The binder covered a sheet of neighboring strands on the curlin associated repeat-containing protein of Oceanomicrobium pacificus. Alanine, glycine and threonine made up much of this surface, interspersed with larger, mostly hydrophobic side chains. All structures and outcomes here were computed, and none was measured.

Target sequence, possibly a single domain of the protein: MKKFALTAVLATVIAGGAMAQNVSVVEQFGLGNAQATNQSGATAHGTYWTGSNTAYTGQLGIANISVTNQAGSNTAGTVQIGAFNGSMTNQYGAGNAAATLQVGIAGHQSSTSQVGHGNVSLTTQTD

Starting binder, 63 residues: SPGRASVNASVAERDGELRLYIDLVNPDPETRLIAAIQRFLAEFIARAKGVPLRVRIRERRSQ

Predicted structure:
Amino acid sequence: MKKFALTAVLATVIAGGAMAQNVSVVEQFGLGNAQATNQSGATAHGTYWTGSNTAYTGQLGIANISVTNQAGSNTAGTVQIGAFNGSMTNQYGAGNAAATLQVGIAGHQSSTSQVGHGNVSLTTQTD
Amino acid sequence: SPGRASVNASVAERDGELRLYIDLVNPDPETRLIAAIQRFLAEFIARAKGVPLRVRIRERRSQ
Repeated sequence: MKKFALTAVLATVIAGGAMAQNVSVVEQFGLGNAQATNQSGATAHGTYWTGSNTAYTGQLGIANISVTNQAGSNTAGTVQIGAFNGSMTNQYGAGNAAATLQVGIAGHQSSTSQVGHGNVSLTTQTD
Repeated sequence: SPGRASVNASVAERDGELRLYIDLVNPDPETRLIAAIQRFLAEFIARAKGVPLRVRIRERRSQ
């Protein structure tokens, strides 16, 4: 079942890449997890915009909090496993990519900000 | 005495591809799961950006 969900996420990303659209997939499992995803890729000139923002958020556990803000054409993936993990990802520009993985119950906190073009990051926090 | 399990990963985009490097030291089930999720996230990024993914995973033992 979990491989089916991963396959669906990857298929959604491929389909989104062929069209000028924002794509967000959120999977929450457990108690009291919270997330917000805000995507702005199209402007008043939406008919000429060919880029898109793509986001994945996976939360497994208790009281994990995730916020993803994307303006432009950017990619973000966040996975939180455990409890009390907090994540904020802010991307402004094009071609920026951020991956965040938090595992444990220590209450890891992460903030990633990317402004510009082609910035790539991977954050891993464990107990 | 056996060494502590650890996993360290880094990512870079170079020459039109996404490169993921993962170093596993004295791996155990938890560090292997962490590495698998890091690879999943890199695959997600690579596919969303439309670039190939190159993965290098090294496993080592230490004291």

The binder's helix lay across the sheet, with Val11 reaching the target from a strand. Each mutant was compared with the parent, the best design up to that point. Substituted residues always belong to the binder, and the residues they touch belong to the target.

## Mutant 1: positions 40 and 41

Tryptophan went in place of Phe40, which touched target Leu6 and Tyr56, and alanine in place of Leu41, which covered Gly77, Val79 and Ala99. Predicted affinity fell sharply. No reliable pose emerged. Alanine probably left a cavity over those small residues, although tryptophan's bulk may also have mattered.

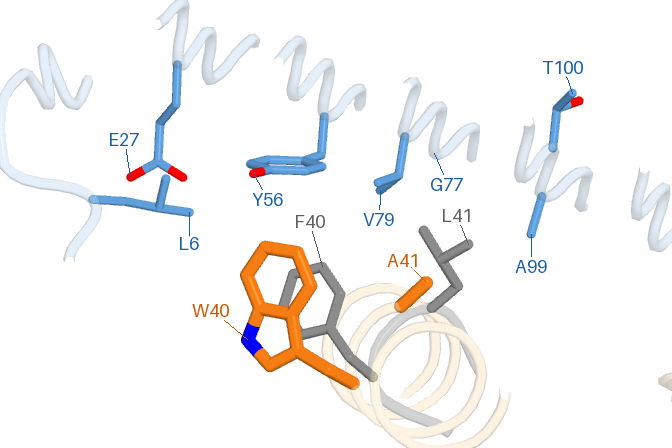
Tryptophan at 40 and alanine at 41 near target Tyr56, Val79 and Ala99, with old side chains gray, new ones orange and target residues blue. Throughout, dashed lines are the polar contacts of just the one model drawn; the text goes by what most predictions agree on, which may be fewer bonds.

## Mutant 2: positions 34 and 48

This mutant had histidine in place of Ile34, which met target Thr126, and threonine in place of Ala48, which met Thr54 and Thr75. It was far inferior by the score. Its placement was uncertain. Histidine may have packed poorly, or threonine may have crowded a close approach.

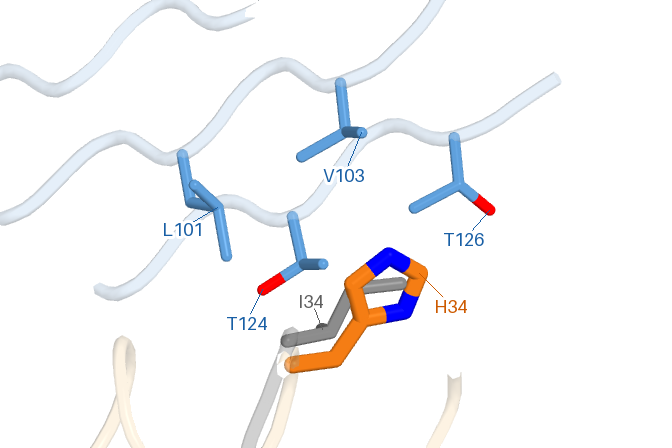
Histidine at 34 near target Thr124 and Thr126.

## Mutant 3: positions 33 and 45

Phenylalanine stood in place of Leu33, which had no consistent contact, and leucine in place of Ile45, which rested on target Thr75, Ala97 and Ala99. The pair was predicted to stabilize the complex, and this mutant became the parent.

Phe33 reached target Ile81, while Leu45 kept the old contacts and added Ala98. Elsewhere, binder Leu18 met target Val120 and binder Lys49 met target Ala97. The ring probably extended the hydrophobic interface, and leucine, which branches farther from the backbone, may have spread better over the alanines. Either substitution could have supplied the gain.

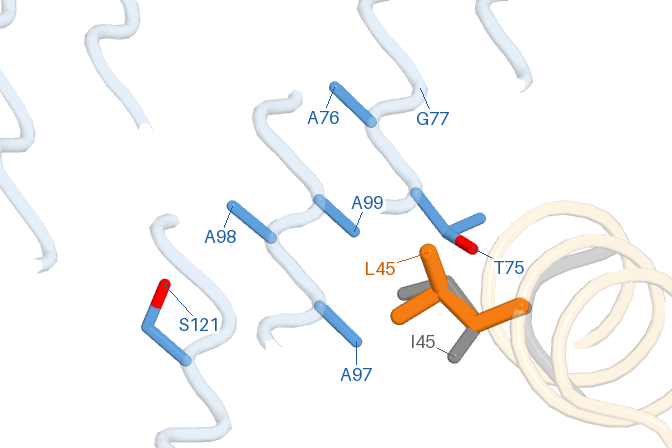
Leucine at 45 beside target Thr75, Ala97, Ala98 and Ala99.

## Mutant 4: positions 33 and 41

Glutamate was put in place of Phe33, the partner of target Ile81, and isoleucine in place of Leu41, over Gly77, Val79 and Ala99. By the score, the result was much inferior. The model could not settle on a pose. Charge would suit Ile81 poorly, and isoleucine may not have reproduced leucine's reach.

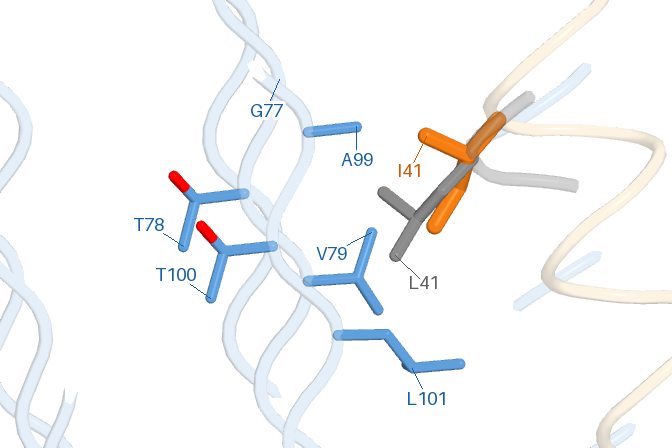
Isoleucine at 41 near target Gly77, Val79 and Ala99.

## Mutant 5: positions 44 and 49

Tyrosine went in place of Phe44, which spanned target Val13, Thr54 to Tyr56 and Thr75 to Gly77. Proline went in place of Lys49, which touched Ala97 and hydrogen-bonded to the Gly95 backbone. Together they were predicted to destabilize the complex greatly. No dependable arrangement was found. The added hydroxyl may have lacked room, while proline cannot donate a hydrogen bond and tends to disrupt helices.

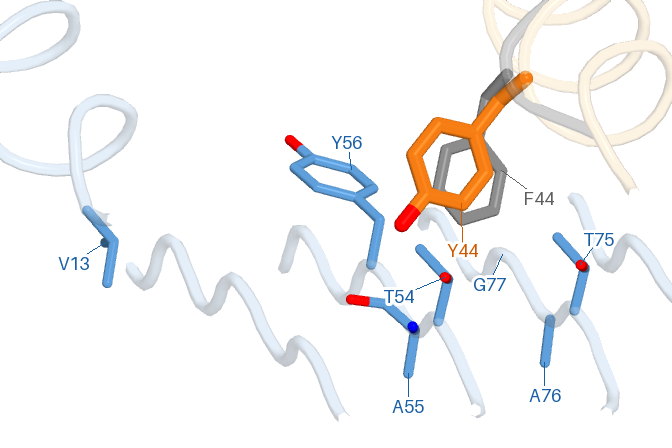
Tyrosine at 44 near target Thr54, Tyr56 and Gly77.

## Mutant 6: positions 34 and 47

The substitutions were aspartate in place of Ile34, next to target Thr126, and tyrosine in place of Arg47, next to Leu10. Predicted affinity fell steeply. The pose was unresolved. As with histidine, a polar group at 34 may have replaced useful hydrophobic packing, but tyrosine's part remained unknown.

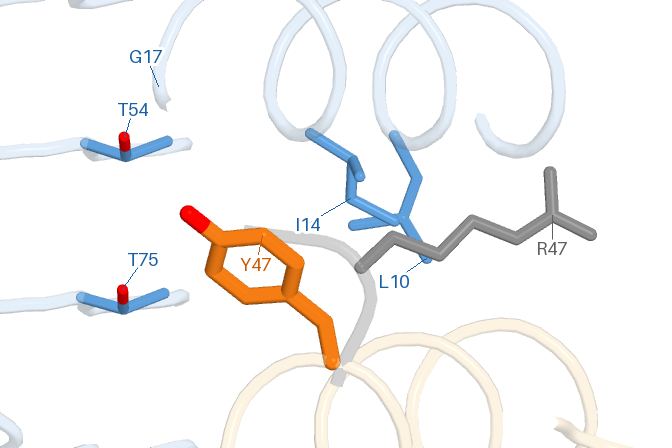
Tyrosine at 47 near target Leu10 and Ile14.

## Mutant 7: positions 37 and 44

Methionine stood in place of Ile37, which lay against target Val79 and Leu101, and isoleucine in place of Phe44, over the patch around Ala55 and Ala76. The score marked this mutant as far inferior. No convincing complex formed in the model. Isoleucine probably could not cover a flat patch as a ring did, and methionine added flexibility.

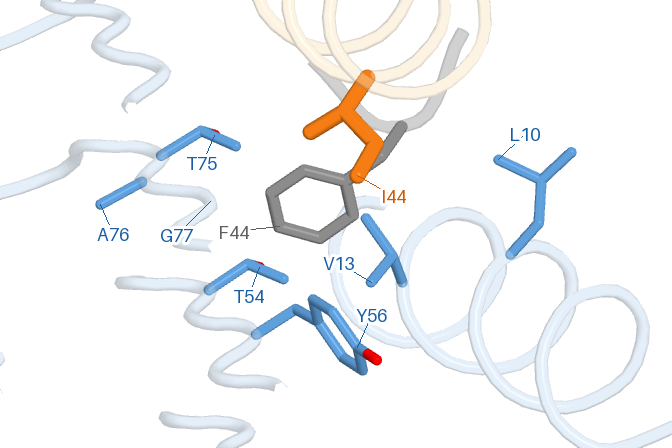
Isoleucine at 44 near target Tyr56, Ala76 and Gly77.

## Mutant 8: positions 20 and 37

Valine went in place of Leu20, a strand residue that grazed target Leu122, and also in place of Ile37, against Val79 and Leu101. Predicted affinity fell. Val37 kept both partners, but Val20 had no consistent contact, and binder Leu18 lost target Val120. The shorter side chains probably loosened the packing.

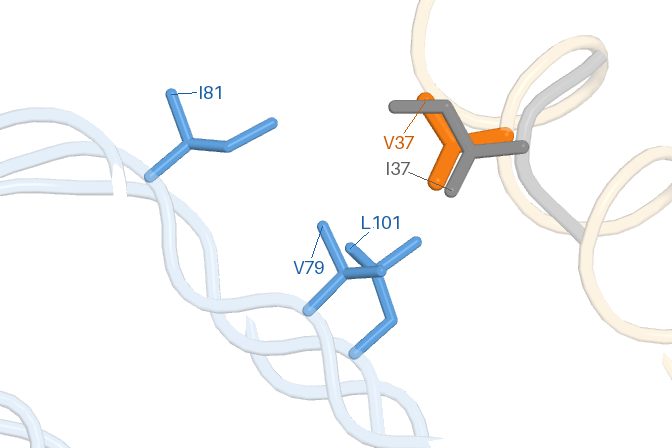
Valine at 37 beside target Val79 and Leu101.

## Mutant 9: positions 40 and 41

Tryptophan in place of Phe40, beside target Leu6 and Tyr56, was combined with isoleucine in place of Leu41, over Gly77, Val79 and Ala99. The combination was predicted to destabilize the complex severely. Its pose was unreliable. Keeping leucine's volume at 41 was not enough, which suggested that shape mattered there, that tryptophan was too large, or both.

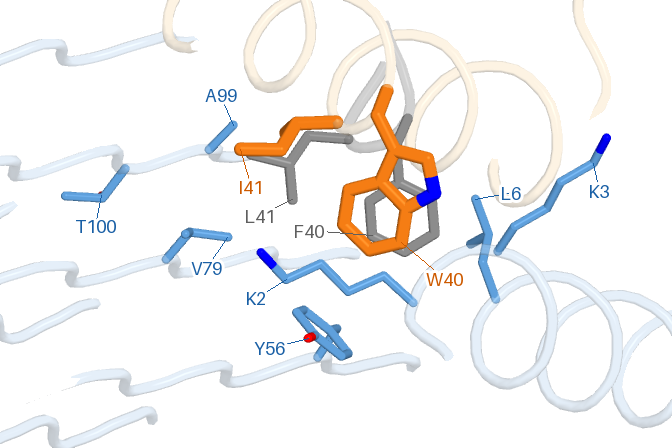
Tryptophan at 40 and isoleucine at 41 near target Leu6, Tyr56 and Val79.

## Mutant 10: positions 44 and 45

This mutant carried tyrosine in place of Phe44, over target Ala55 and its neighbors, and isoleucine in place of Leu45, over Thr75 and Ala97 to Ala99. It proved far inferior by the score. The binder had no well-defined position. Because the starting design had docked with Ile45, tyrosine's hydroxyl was the likelier cause.

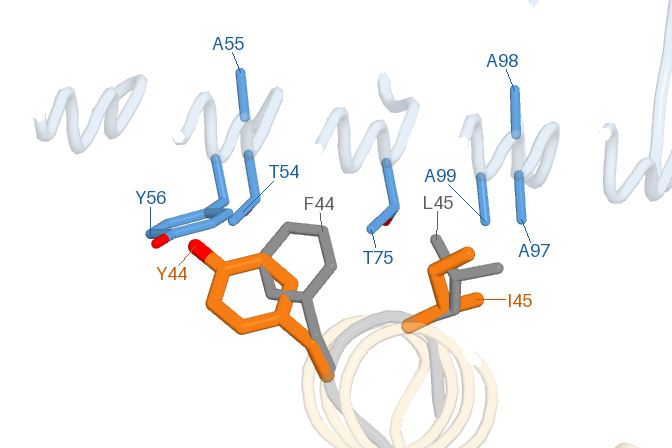
Tyrosine at 44 and isoleucine at 45 near target Tyr56, Thr75 and Ala97.

## Mutant 11: positions 40 and 43

Tyrosine was placed at 40 in place of phenylalanine, which touched target Leu6 and Tyr56, with isoleucine in place of Glu43, which brushed Leu10. A large fall in predicted affinity followed. No trustworthy pose resulted, and the old contacts did not explain why.

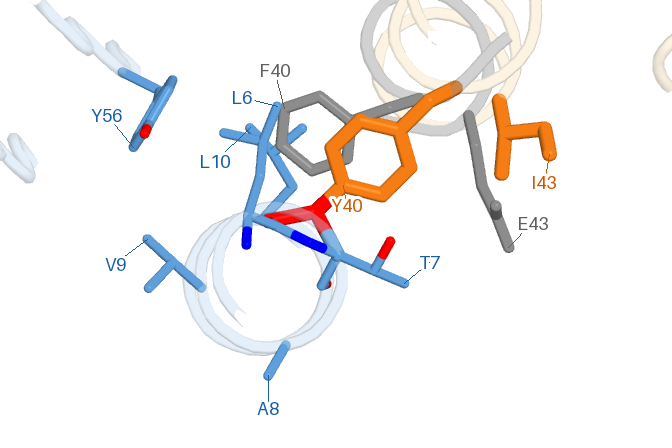
Tyrosine at 40 and isoleucine at 43 near target Leu6, Leu10 and Tyr56.

## Mutant 12: positions 13 and 44

Asparagine went in place of Glu13, a strand residue skimming target Val120, and aspartate in place of Phe44, over Ala55 and Ala76. The substitutions were predicted to destabilize the complex strongly. The model left the pose undecided. Aspartate would both remove the ring and bury a charge against uncharged residues.

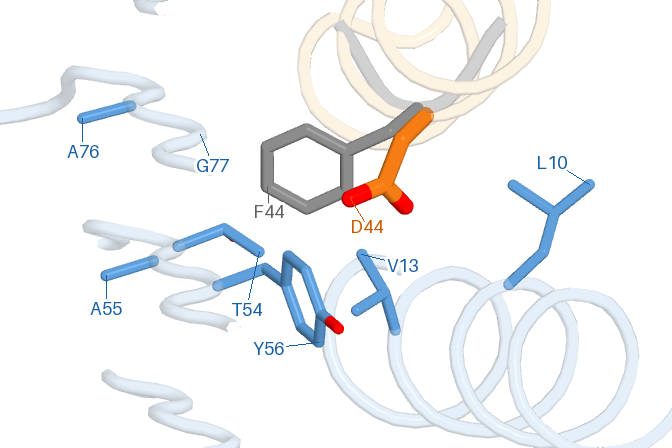
Aspartate at 44, overlaid on the parent's pose, near target Ala55, Tyr56 and Ala76.

## Mutant 13: positions 20 and 40

Serine stood in place of Leu20, in light contact with target Leu122, and leucine in place of Phe40, against Leu6 and Tyr56. The score ranked this mutant far inferior. It could not be placed with confidence. Serine may have weakened the binder's own core, while leucine gave up aromatic packing.

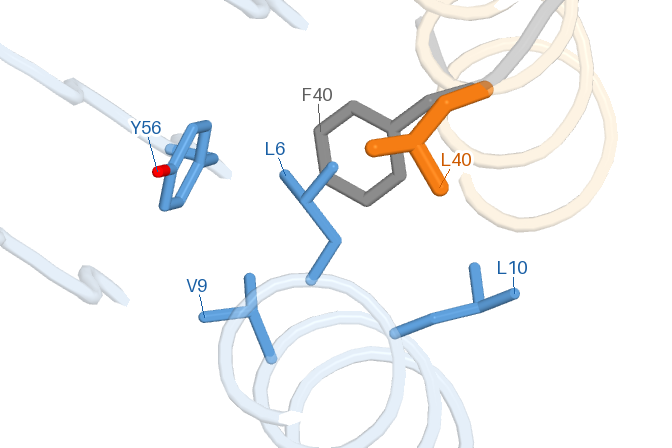
Leucine at 40, overlaid on the parent's pose, near target Leu6 and Tyr56.

## Mutant 14: positions 37 and 45

Serine went in place of Ile37, against target Val79 and Leu101, and valine in place of Leu45, over Thr75 and Ala97 to Ala99. Predicted affinity fell a long way. No clear pose remained. Shrinking both side chains probably removed too much hydrophobic surface.

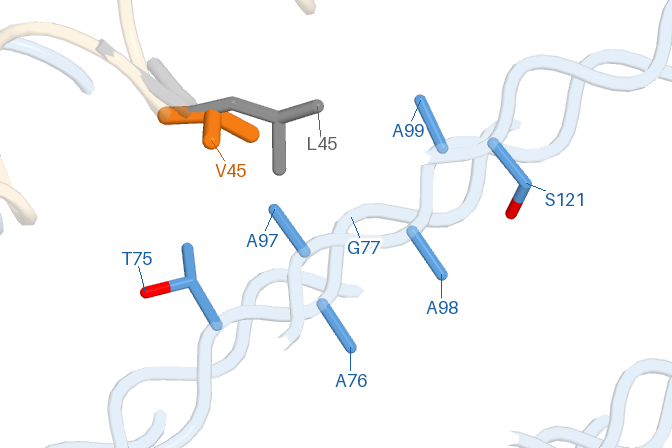
Valine at 45, overlaid on the parent's pose, near target Thr75, Ala97 and Ala99.

## Mutant 15: positions 37 and 40

Leucine was used in place of Ile37, which touched target Val79 and Leu101, and in place of Phe40, which touched Leu6 and Tyr56. The mutant was inferior by the score. Leu37 retained only Leu101, and Leu40 had no lasting contact, so lost packing was the likely reason. A pose survived with Leu40, suggesting that Ser20 had contributed to mutant 13's larger decline.

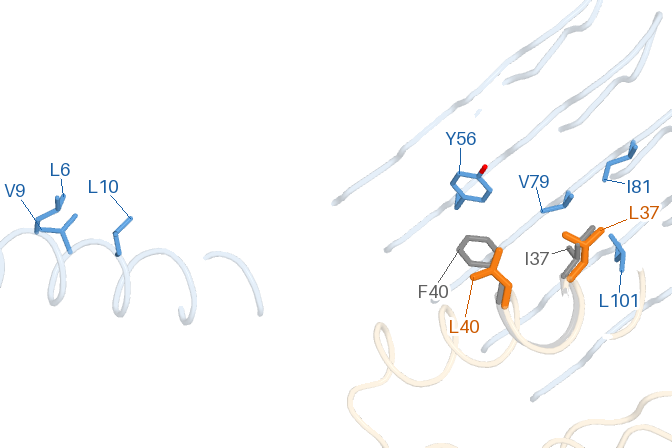
Leucines at 37 and 40 near target Tyr56, Val79 and Leu101.

## Mutant 16: positions 42 and 48

Valine went in place of Ala42, which had no regular partner, and glycine in place of Ala48, which met target Thr54 and Thr75. Predicted affinity rose, and both substitutions passed into the new parent.

Val42 reached target Leu122, Gly48 only grazed Thr75, and binder Leu41 gained target Thr78. Valine may have added useful packing, or glycine may have let the helix settle closer, consistent with possible crowding by threonine in mutant 2.

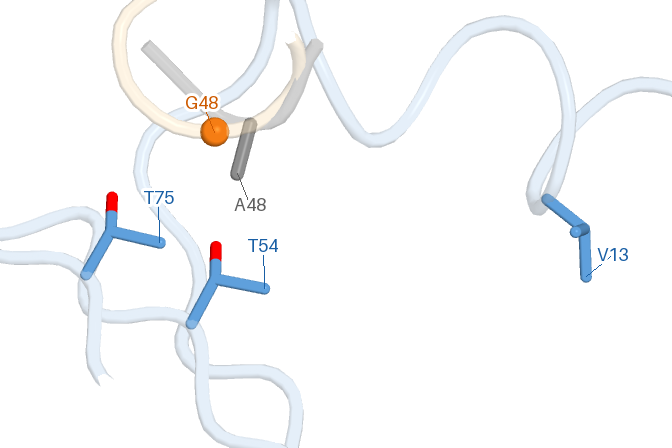
Glycine at 48 near target Thr54 and Thr75.

## Mutant 17: positions 44 and 49

Histidine stood in place of Phe44, over target Thr54 to Tyr56 and Thr75 to Gly77, and aspartate in place of Lys49, which engaged Gly95 and Ala97. The pair was predicted to destabilize the complex greatly. The pose became uncertain. Histidine's smaller, polar ring probably suited the patch poorly, and aspartate could not replace lysine as a hydrogen-bond donor.

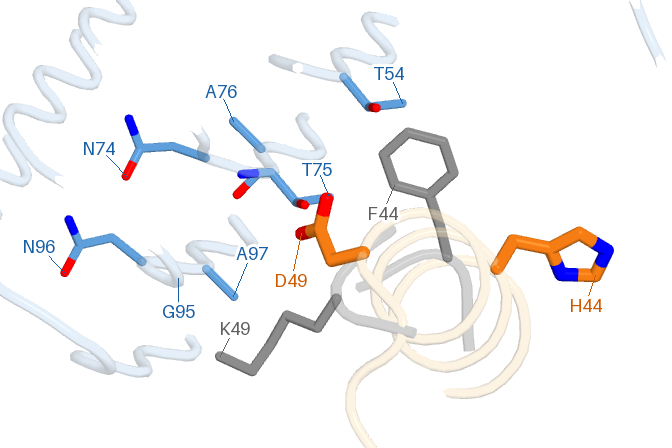
Histidine at 44 and aspartate at 49, overlaid on the parent's pose, near target Thr54, Ala76 and Gly95.

## What the predictions favored

Mutant 16 was the best design, carrying Phe33, Val42, Leu45 and Gly48. It was far superior to the start by the score, and its interface was predicted with confidence.

Final binder: SPGRASVNASVAERDGELRLYIDLVNPDPETRFIAAIQRFLVEFLARGKGVPLRVRIRERRSQ

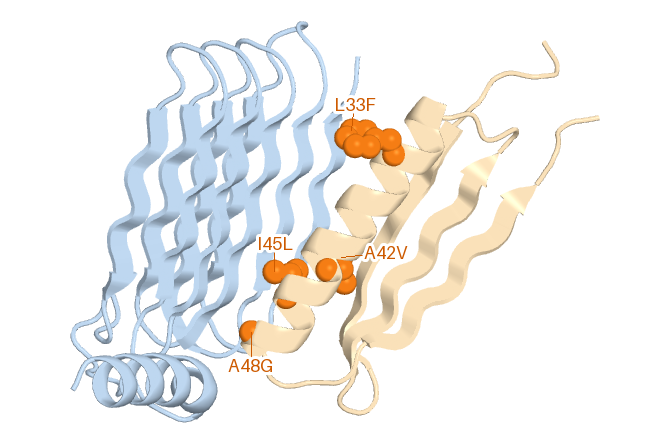
The final complex, with the target pale blue, the binder pale orange and side chains that differ from the start as orange spheres.

The predictions favored hydrophobic side chains shaped to cover a shallow sheet. Binder Phe44, Leu41 and Leu45 formed the center, over the target's small residues around Ala55, Gly77 and Ala99. Around them, binder Phe40 met target Tyr56, Ile37 met Val79 and Leu101, and Ile34 met Thr126. Phe33 and Val42 extended the binder's reach to target Ile81 and Leu122, while its strand residues Val11 and Leu18 covered target Val120.

Binder Gln38 and Lys49 supplied hydrogen bonds to target Thr124 and the Gly95 backbone, and position 48 appeared to suit a very small residue. Since substitutions came in pairs, individual preferences remained inferences. The predictions argued against charged or polar groups at the hydrophobic positions, shorter side chains at 20, 37, 41 and 45, and replacing Phe40, Leu41 or Phe44 even with close chemical relatives.